Q: How does a nanobody grip a surface that mixes charged side chains on strands with an adjoining loop, where it must suit both polar groups and nonpolar patches? The target is a thioesterase domain-containing protein from an unclassified Veillonella, possibly just one domain of it.

Target: MEHRTLLEYFQEHTSSHPFEVLHHVTLKNMSPGHVELDFHSEEQLHSNPRGDVYGGVHLSLSDYLMGLACITLGKQVTTAQINGNFVKSLPKNARIRGVSNVEHKGQSTMVTSCRLYNDMGELVYMGSGTFMVLDDLVLPELPWSLLDEE

Starting nanobody: QVQLVETGGGLVQAGGSLRLSCAASGRTSSILFTAWFRQAPGTEREFVALIFRDGSTSYADSVKGRFVISRDNDKNMAYLQMNSLKSEDTAIYYCGAVVVGEGGSGSLDDDYDYWGQGTQVTVSS

In silico complex, binder last:
Amino acid sequence: MEHRTLLEYFQEHTSSHPFEVLHHVTLKNMSPGHVELDFHSEEQLHSNPRGDVYGGVHLSLSDYLMGLACITLGKQVTTAQINGNFVKSLPKNARIRGVSNVEHKGQSTMVTSCRLYNDMGELVYMGSGTFMVLDDLVLPELPWSLLDEE
Amino acid sequence: QVQLVETGGGLVQAGGSLRLSCAASGRTSSILFTAWFRQAPGTEREFVALIFRDGSTSYADSVKGRFVISRDNDKNMAYLQMNSLKSEDTAIYYCGAVVVGEGGSGSLDDDYDYWGQGTQVTVSS
Repeated sequence: MEHRTLLEYFQEHTSSHPFEVLHHVTLKNMSPGHVELDFHSEEQLHSNPRGDVYGGVHLSLSDYLMGLACITLGKQVTTAQINGNFVKSLPKNARIRGVSNVEHKGQSTMVTSCRLYNDMGELVYMGSGTFMVLDDLVLPELPWSLLDEE
Repeated sequence: QVQLVETGGGLVQAGGSLRLSCAASGRTSSILFTAWFRQAPGTEREFVALIFRDGSTSYADSVKGRFVISRDNDKNMAYLQMNSLKSEDTAIYYCGAVVVGEGGSGSLDDDYDYWGQGTQVTVSS
């Protein structure tokens, strides 16, 4: 009854996971091969000694975003590699919109990309990853969104 | 793959209002967000406002409370309502878009994938 869309399904099923709780992420949109989230850094959780967001946070967000994009295509995956470029520093208490896409879907591997933008529309991080396909994953038979359509 | 066209610029007296439009065409369903920037002669381009496709917005401090960004999904339009205009708001206003998915990871040397040509806003005192 609670899940009229796959987005709502994923929002509920991930909201209590330690990663989402620790990083305070909110899933904003999902479609086949594509994921968007919001992240708001908290000084005590995410900052390095100089007060900027710790670089490992960007990597962890990108891994989460890119892996989830593979899952939206009905694949259970594990990370083979990720890389990224830290384009602009993030001060404490930053707000970030992250986006990921599956760029290439192979039989045993998937190539993905990720970009993070601050609330001034500036690119702060961009990266890519390769994920190994472990198995198929059956998703509920729901639309991704009530407005996107179908 | 996406084309952006700004309209609505012009001359206005201080304290007045204008509404800018950014018309998108092509693979518009791939647009993650649309943003407005402005540039006055001899200055660097300055962020003004953005709107994500889920309706979330952000504004530069210099325009908060005076400018409102909005969108019309049916018409593939983004709007910038500019109220209480000041002479400091005189600039060329550009809309830019970031796209995702198959529609769009074209540009690798800019934060934004597509830009319009700009529309002039002149605020006289």

A: The structures and outcomes here are all computational predictions, not measurements. Numbering is sequential along each chain, and all substitutions are in the binder. At the start, binder F33 and V98 lie against target Y117, F47 and L50 against target M120, and F52 against target R97. Binder R53, D54 and D113 form salt bridges.

Q: What comes of F to L at position 33 with L to V at position 50?

A: The mutant ranks far lower than the start and cannot be placed reliably. Binder F33 covered target Y117 and G121, and L50 met M120. Smaller side chains may leave gaps, but either substitution could be responsible.

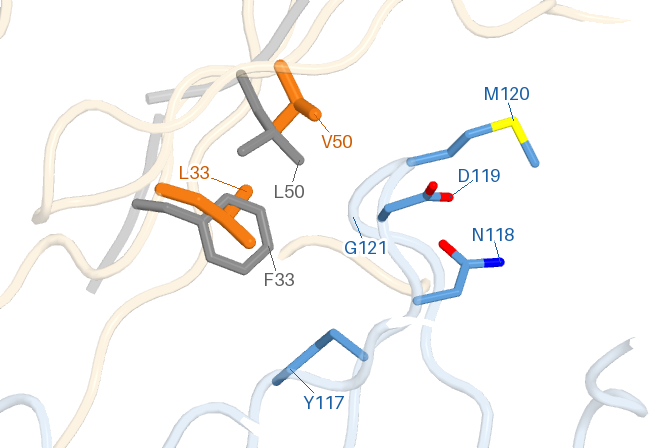
F to L at position 33 and L to V at position 50 near target Y117, M120 and G121, with old side chains gray, new ones orange and target residues blue. Throughout, dashed lines are the polar contacts of just the one model drawn; only those that persist from model to model count as bonds in the text.

Q: And L to K at position 32 with V to I at position 98?

A: Predicted affinity is much lower, with no dependable binding geometry. Binder L32 rested on target E36 and V99, and V98 on Y117. A charge beside target V99 or extra bulk beside Y117 might be the obstacle.

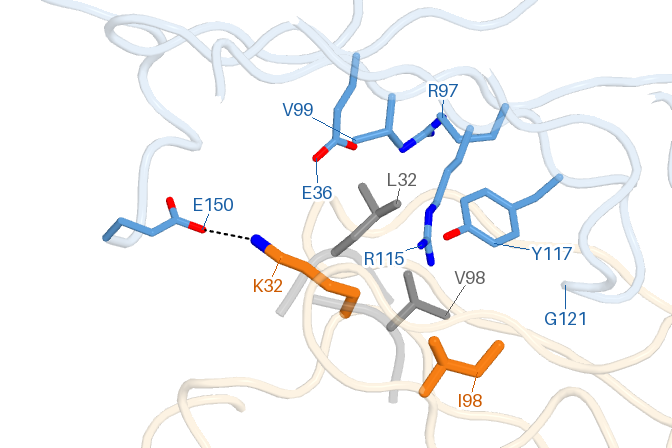
L to K at position 32 and V to I at position 98, with target E36, V99 and Y117.

Q: What about F to R at position 33 and V to T at position 100?

A: It is a much poorer predicted binder, and its placement is uncertain. Both substitutions make nonpolar contacts more polar, one at target Y117 and G121, the other at H34.

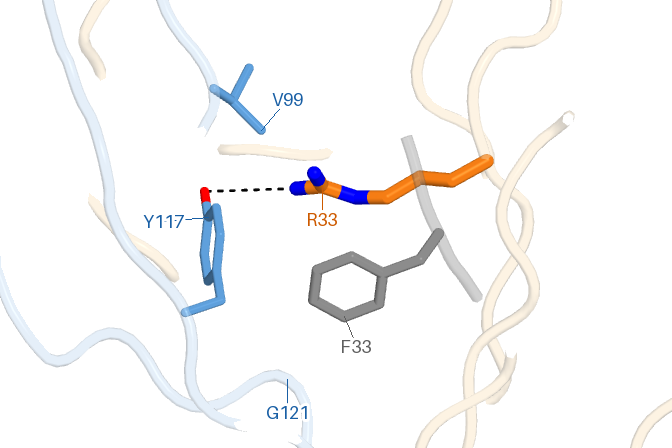
F to R at position 33, with target V99, Y117 and G121.

Q: How about S to T at position 56 with G to N at position 104?

A: This mutant scores above the start and becomes the running best, keeping both substitutions. Binder S56 only grazed target K28 and R97, whereas T56 hydrogen-bonds to R97, perhaps because branching steadies its hydroxyl. Binder N104 brushes target R115, where glycine had no lasting contact. Binder D54 settles against target K28, while contacts with E36, R115 and H34 drop away elsewhere. Neither substitution can take sole credit.

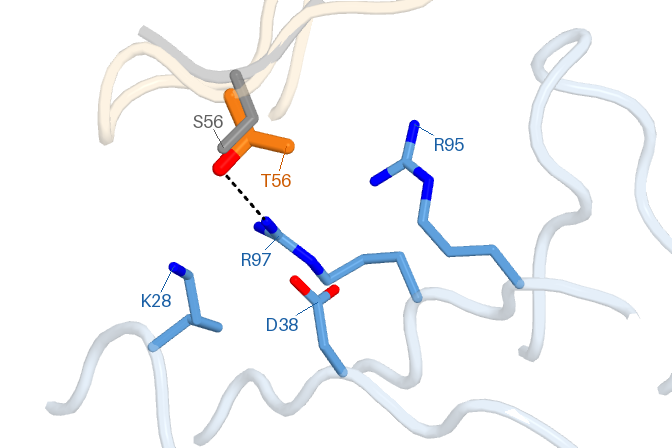
S to T at position 56, with target K28 and R97.

Q: From there, F to D at position 52 and R to K at position 53?

A: It is far inferior to the running best by the score. Binder D52 adds a salt bridge to the ring's former contact with target R97. Binder K53 pairs with target E36, where R53 in the running best only skims N29 and D148. However, binder T56 loses its bond to R97. Exposed salt bridges may not repay the loss of a broad ring.

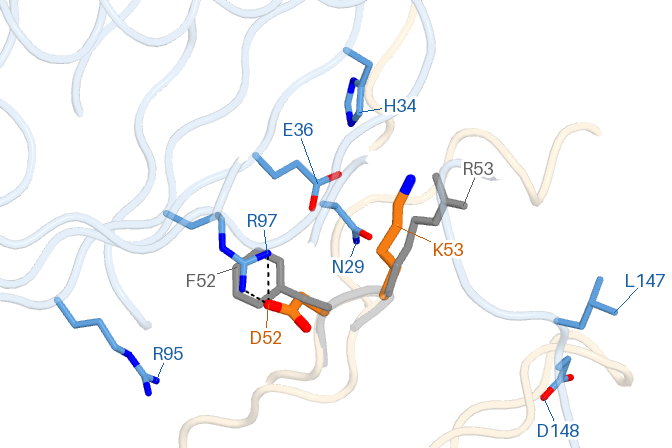
F to D at position 52 and R to K at position 53, with target E36 and R97.

Q: What does T to F at position 56 do?

A: The mutant ranks much lower. Binder F56 leans on target R95 and D119 but cannot make threonine's hydrogen bond to R97. Although CDR3 regains contacts, a small polar side chain seems to suit this charged patch better.

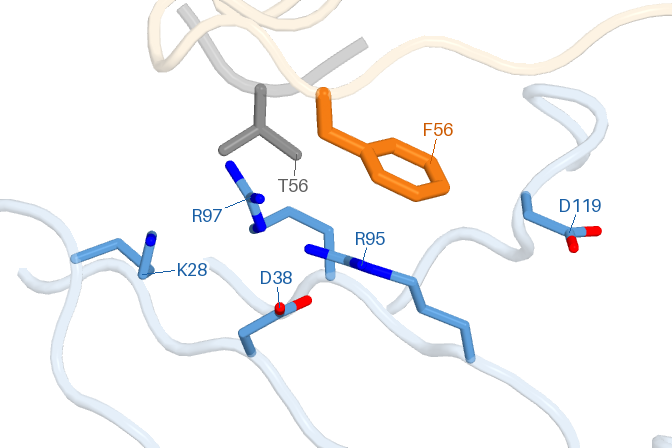
T to F at position 56, with target R95, R97 and D119.

Q: And F to E at position 52 with L to P at position 108?

A: Predicted affinity is far lower. Binder E52 forms salt bridges with target R95 and R97 but approaches the like-charged D38, and the T56 hydrogen bond disappears. Binder L108 scarcely reached target V87, and proline makes no lasting contact. Repulsion, the missing ring or an altered loop could each contribute.

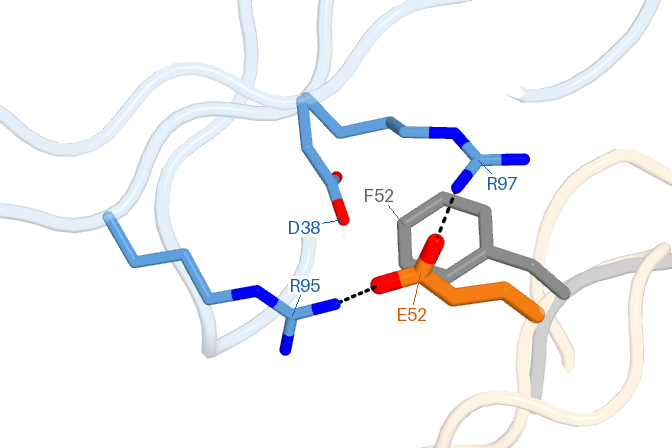
F to E at position 52, with target D38, R95 and R97.

Q: What about F to L at position 52 alone?

A: It scores far below the running best, with no trustworthy placement. Leucine is still hydrophobic, which suggests that target R97 favors the flat aromatic face, a good partner for a guanidinium group.

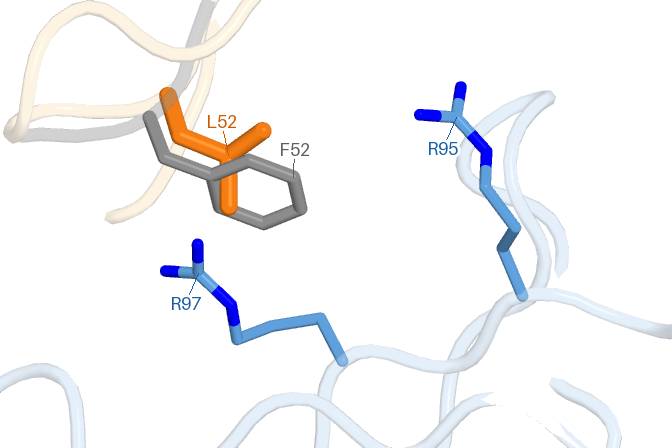
F to L at position 52, with target R95 and R97.

Q: And F to P at position 52 with S to F at position 58?

A: This is a much poorer predicted binder. Binder P52 still meets target R97, but with less surface to offer. Binder F58 lies against target R95 and D119, giving up serine's hydrogen bond to the D119 backbone. Binder T56 also loses its bond, and D54 nears the like-charged target D38.

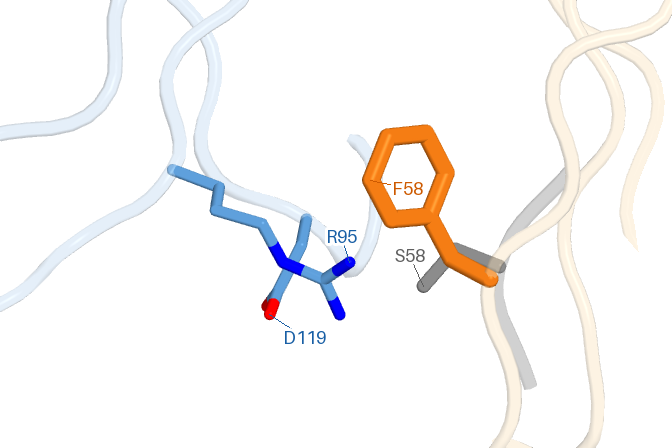
S to F at position 58, with target R95 and D119.

Q: How does F to Y at position 33 fare?

A: It ranks far lower. Binder Y33 keeps the contacts with target Y117 and G121 and adds a hydrogen bond to the G121 backbone, while binder T56 gains one to target K28. These contacts do not explain the drop, though stripping water from the hydroxyl may be costly.

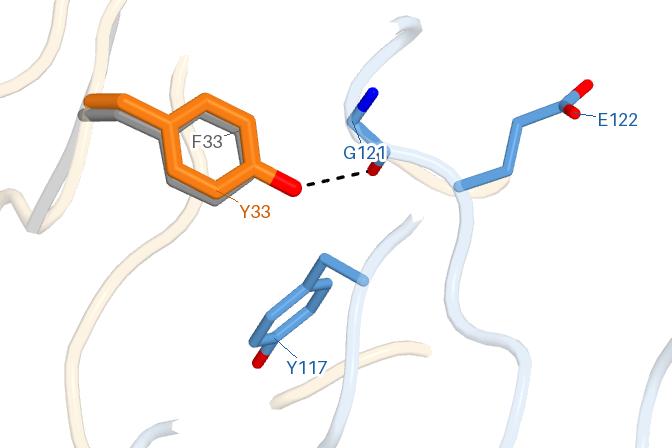
F to Y at position 33, with target Y117, G121 and E122.

Q: What about L to I at both positions 32 and 50?

A: The mutant is inferior by the score. Binder I32 extends its contact from target V99 to H34 and E36, but I50 loses target M120 and only brushes D119 and G121. Binder F33 slips off G121 and T56 loses its bond. Branching near the backbone may fit poorly at position 50, although that substitution is not isolated.

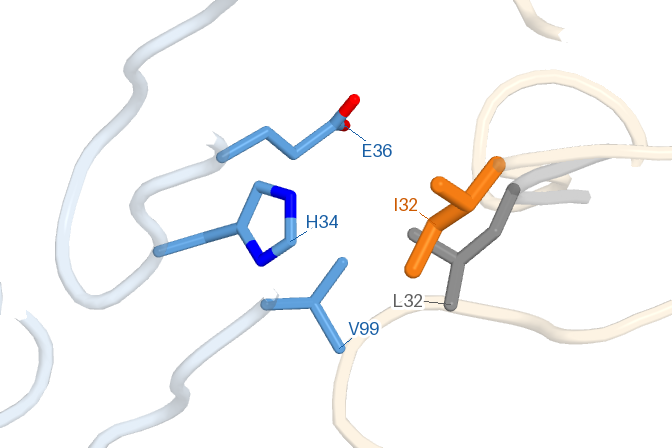
L to I at position 32, with target H34, E36 and V99.

Q: And R to I at position 53 with T to H at position 56?

A: Predicted affinity is much lower, and no reliable complex emerges. Binder R53 had only glancing contacts in the running best, while T56 bonded to target R97. Losing the charge or replacing the small hydroxyl side chain could matter.

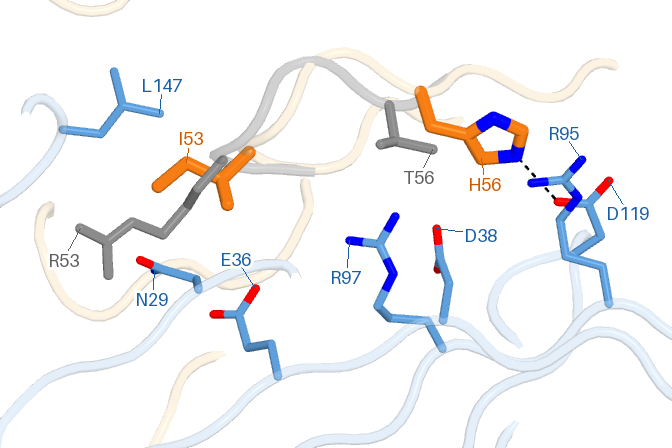
R to I at position 53 and T to H at position 56, with target N29, E36 and R97.

Q: What comes of F to R at position 33 with F to Y at position 52?

A: It scores far below the running best. Binder R33 retains target Y117 and G121 and bonds to the G121 backbone, and Y52 stays against R97. Yet the nanobody shifts, and its V98 leaves target Y117. The added polar groups may disturb the overall fit.

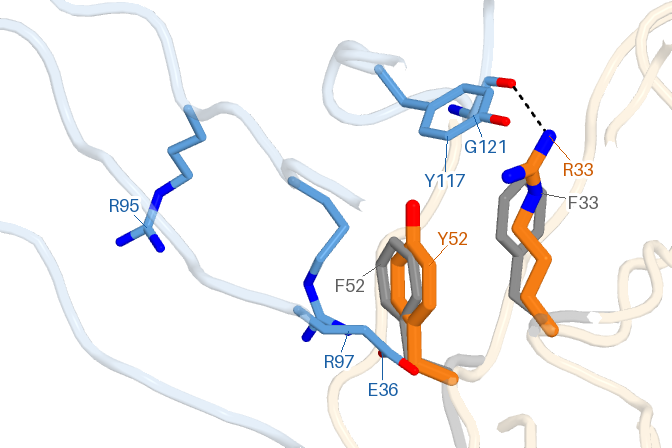
F to R at position 33 and F to Y at position 52, with target R97, Y117 and G121.

Q: And V to T at position 98?

A: The mutant is superior by the score and becomes the running best. Binder T98 lies against target Y117 as valine did, while binder T56 switches its hydrogen bond from target R97 to K28. Threonine keeps valine's shape and adds polarity, but the contacts give no clear reason for the gain.

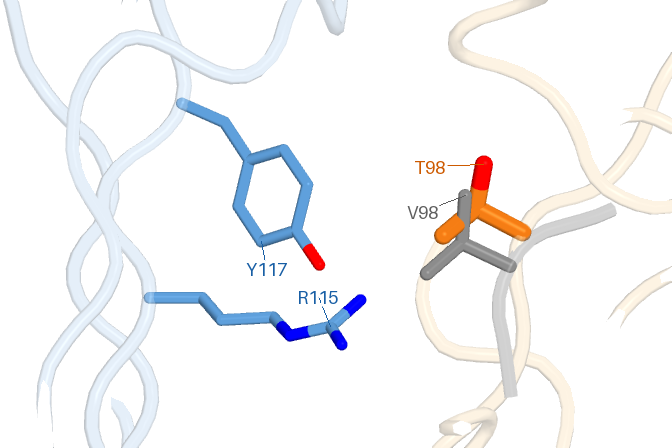
V to T at position 98, with target R115 and Y117.

Q: On that design, T to I at position 56 and Y to L at position 112?

A: It ranks much lower, and its position on the target is unresolved. Isoleucine cannot make binder T56's hydrogen bond to target K28. Binder Y112 lay against target G121 and bonded to the M120 backbone, so losing that ring may also hurt.

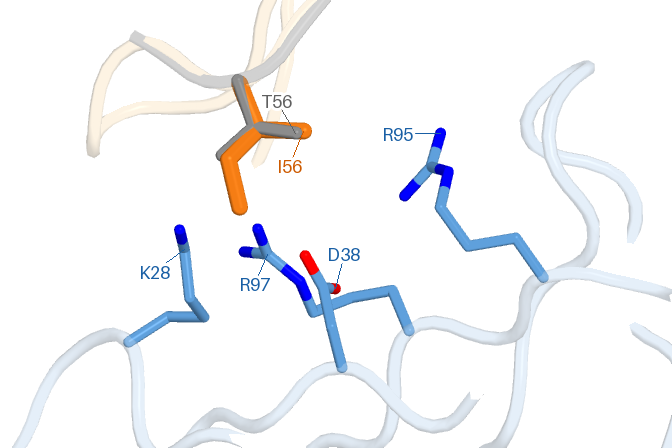
T to I at position 56, laid onto the earlier design's pose, with target K28 and R97.

Q: What does F to I at position 52 do?

A: Predicted affinity is far lower. Binder I52 still touches target R97, and binder D111 gains a salt bridge to target K88. But binder L32 leaves target V99, and D54 and T56 lose contacts with K28. The phenyl ring may help seat the neighboring loops.

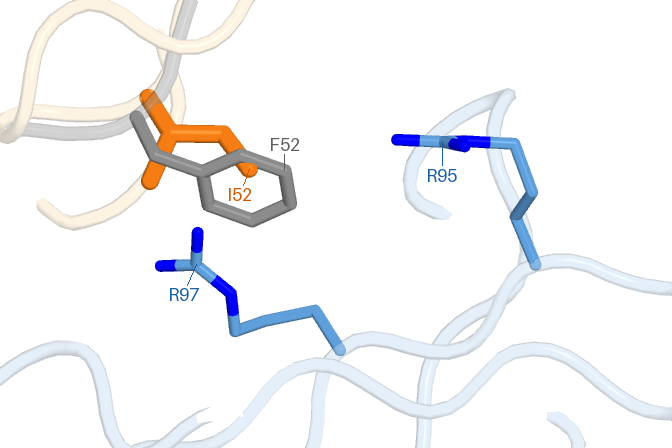
F to I at position 52, with target R95 and R97.

Q: And R to W at position 53 with V to G at position 100?

A: It is a poorer predicted binder. In the running best, binder R53 hydrogen-bonds to target H34 and pairs with E36, whereas W53 merely grazes N29. Position 100 touches the target only lightly either way, and binder T56 returns to target R97. The lost polar contacts are a plausible cause, though glycine may also loosen CDR3.

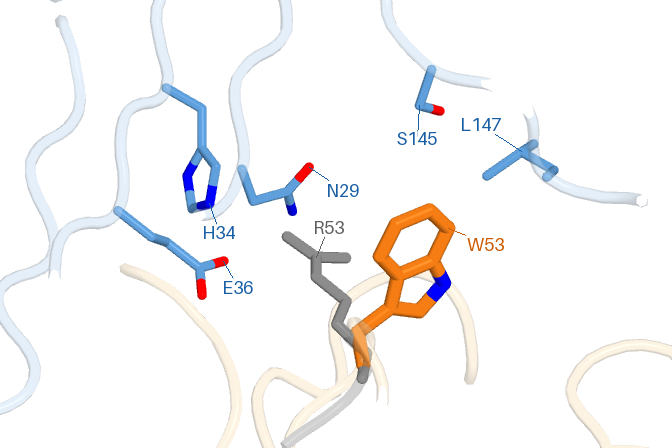
R to W at position 53, with target N29, H34 and E36.

Q: Which design is best overall?

A: The one carrying S to T at position 56, V to T at position 98 and G to N at position 104. It ranks far higher than the start, with moderate confidence in its predicted interface.

Final nanobody: QVQLVETGGGLVQAGGSLRLSCAASGRTSSILFTAWFRQAPGTEREFVALIFRDGTTSYADSVKGRFVISRDNDKNMAYLQMNSLKSEDTAIYYCGATVVGEGNSGSLDDDYDYWGQGTQVTVSS

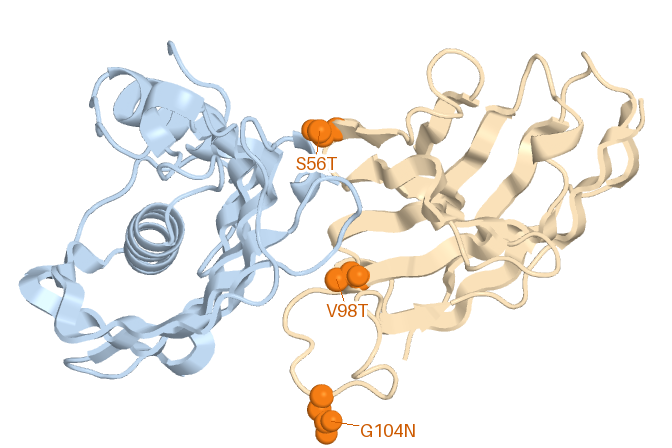
The whole final complex, with the target pale blue, the binder pale orange and side chains that differ from the start as orange spheres.

Q: What does this target want from a binder?

A: The predictions favor phenylalanine at binder position 33, against target Y117 and G121, and at 52, against target R97. They favor threonine at 56, within hydrogen-bonding reach of target K28 or R97, and at 98, beside target Y117.

Around these, the best model has binder F47 and L50 against target M120, and L32 against target V99. Binder R53 and D54 pair with target E36 and R97, while S58 and Y112 bond to the backbone of the target loop. Support for these is less direct, since none is changed alone.

The predictions argue against replacing the phenylalanine at 33 or 52, even conservatively, and against bulky or nonpolar residues at 56. An extra salt bridge or hydrogen bond is no reason to expect tighter binding if it costs the fit of those rings.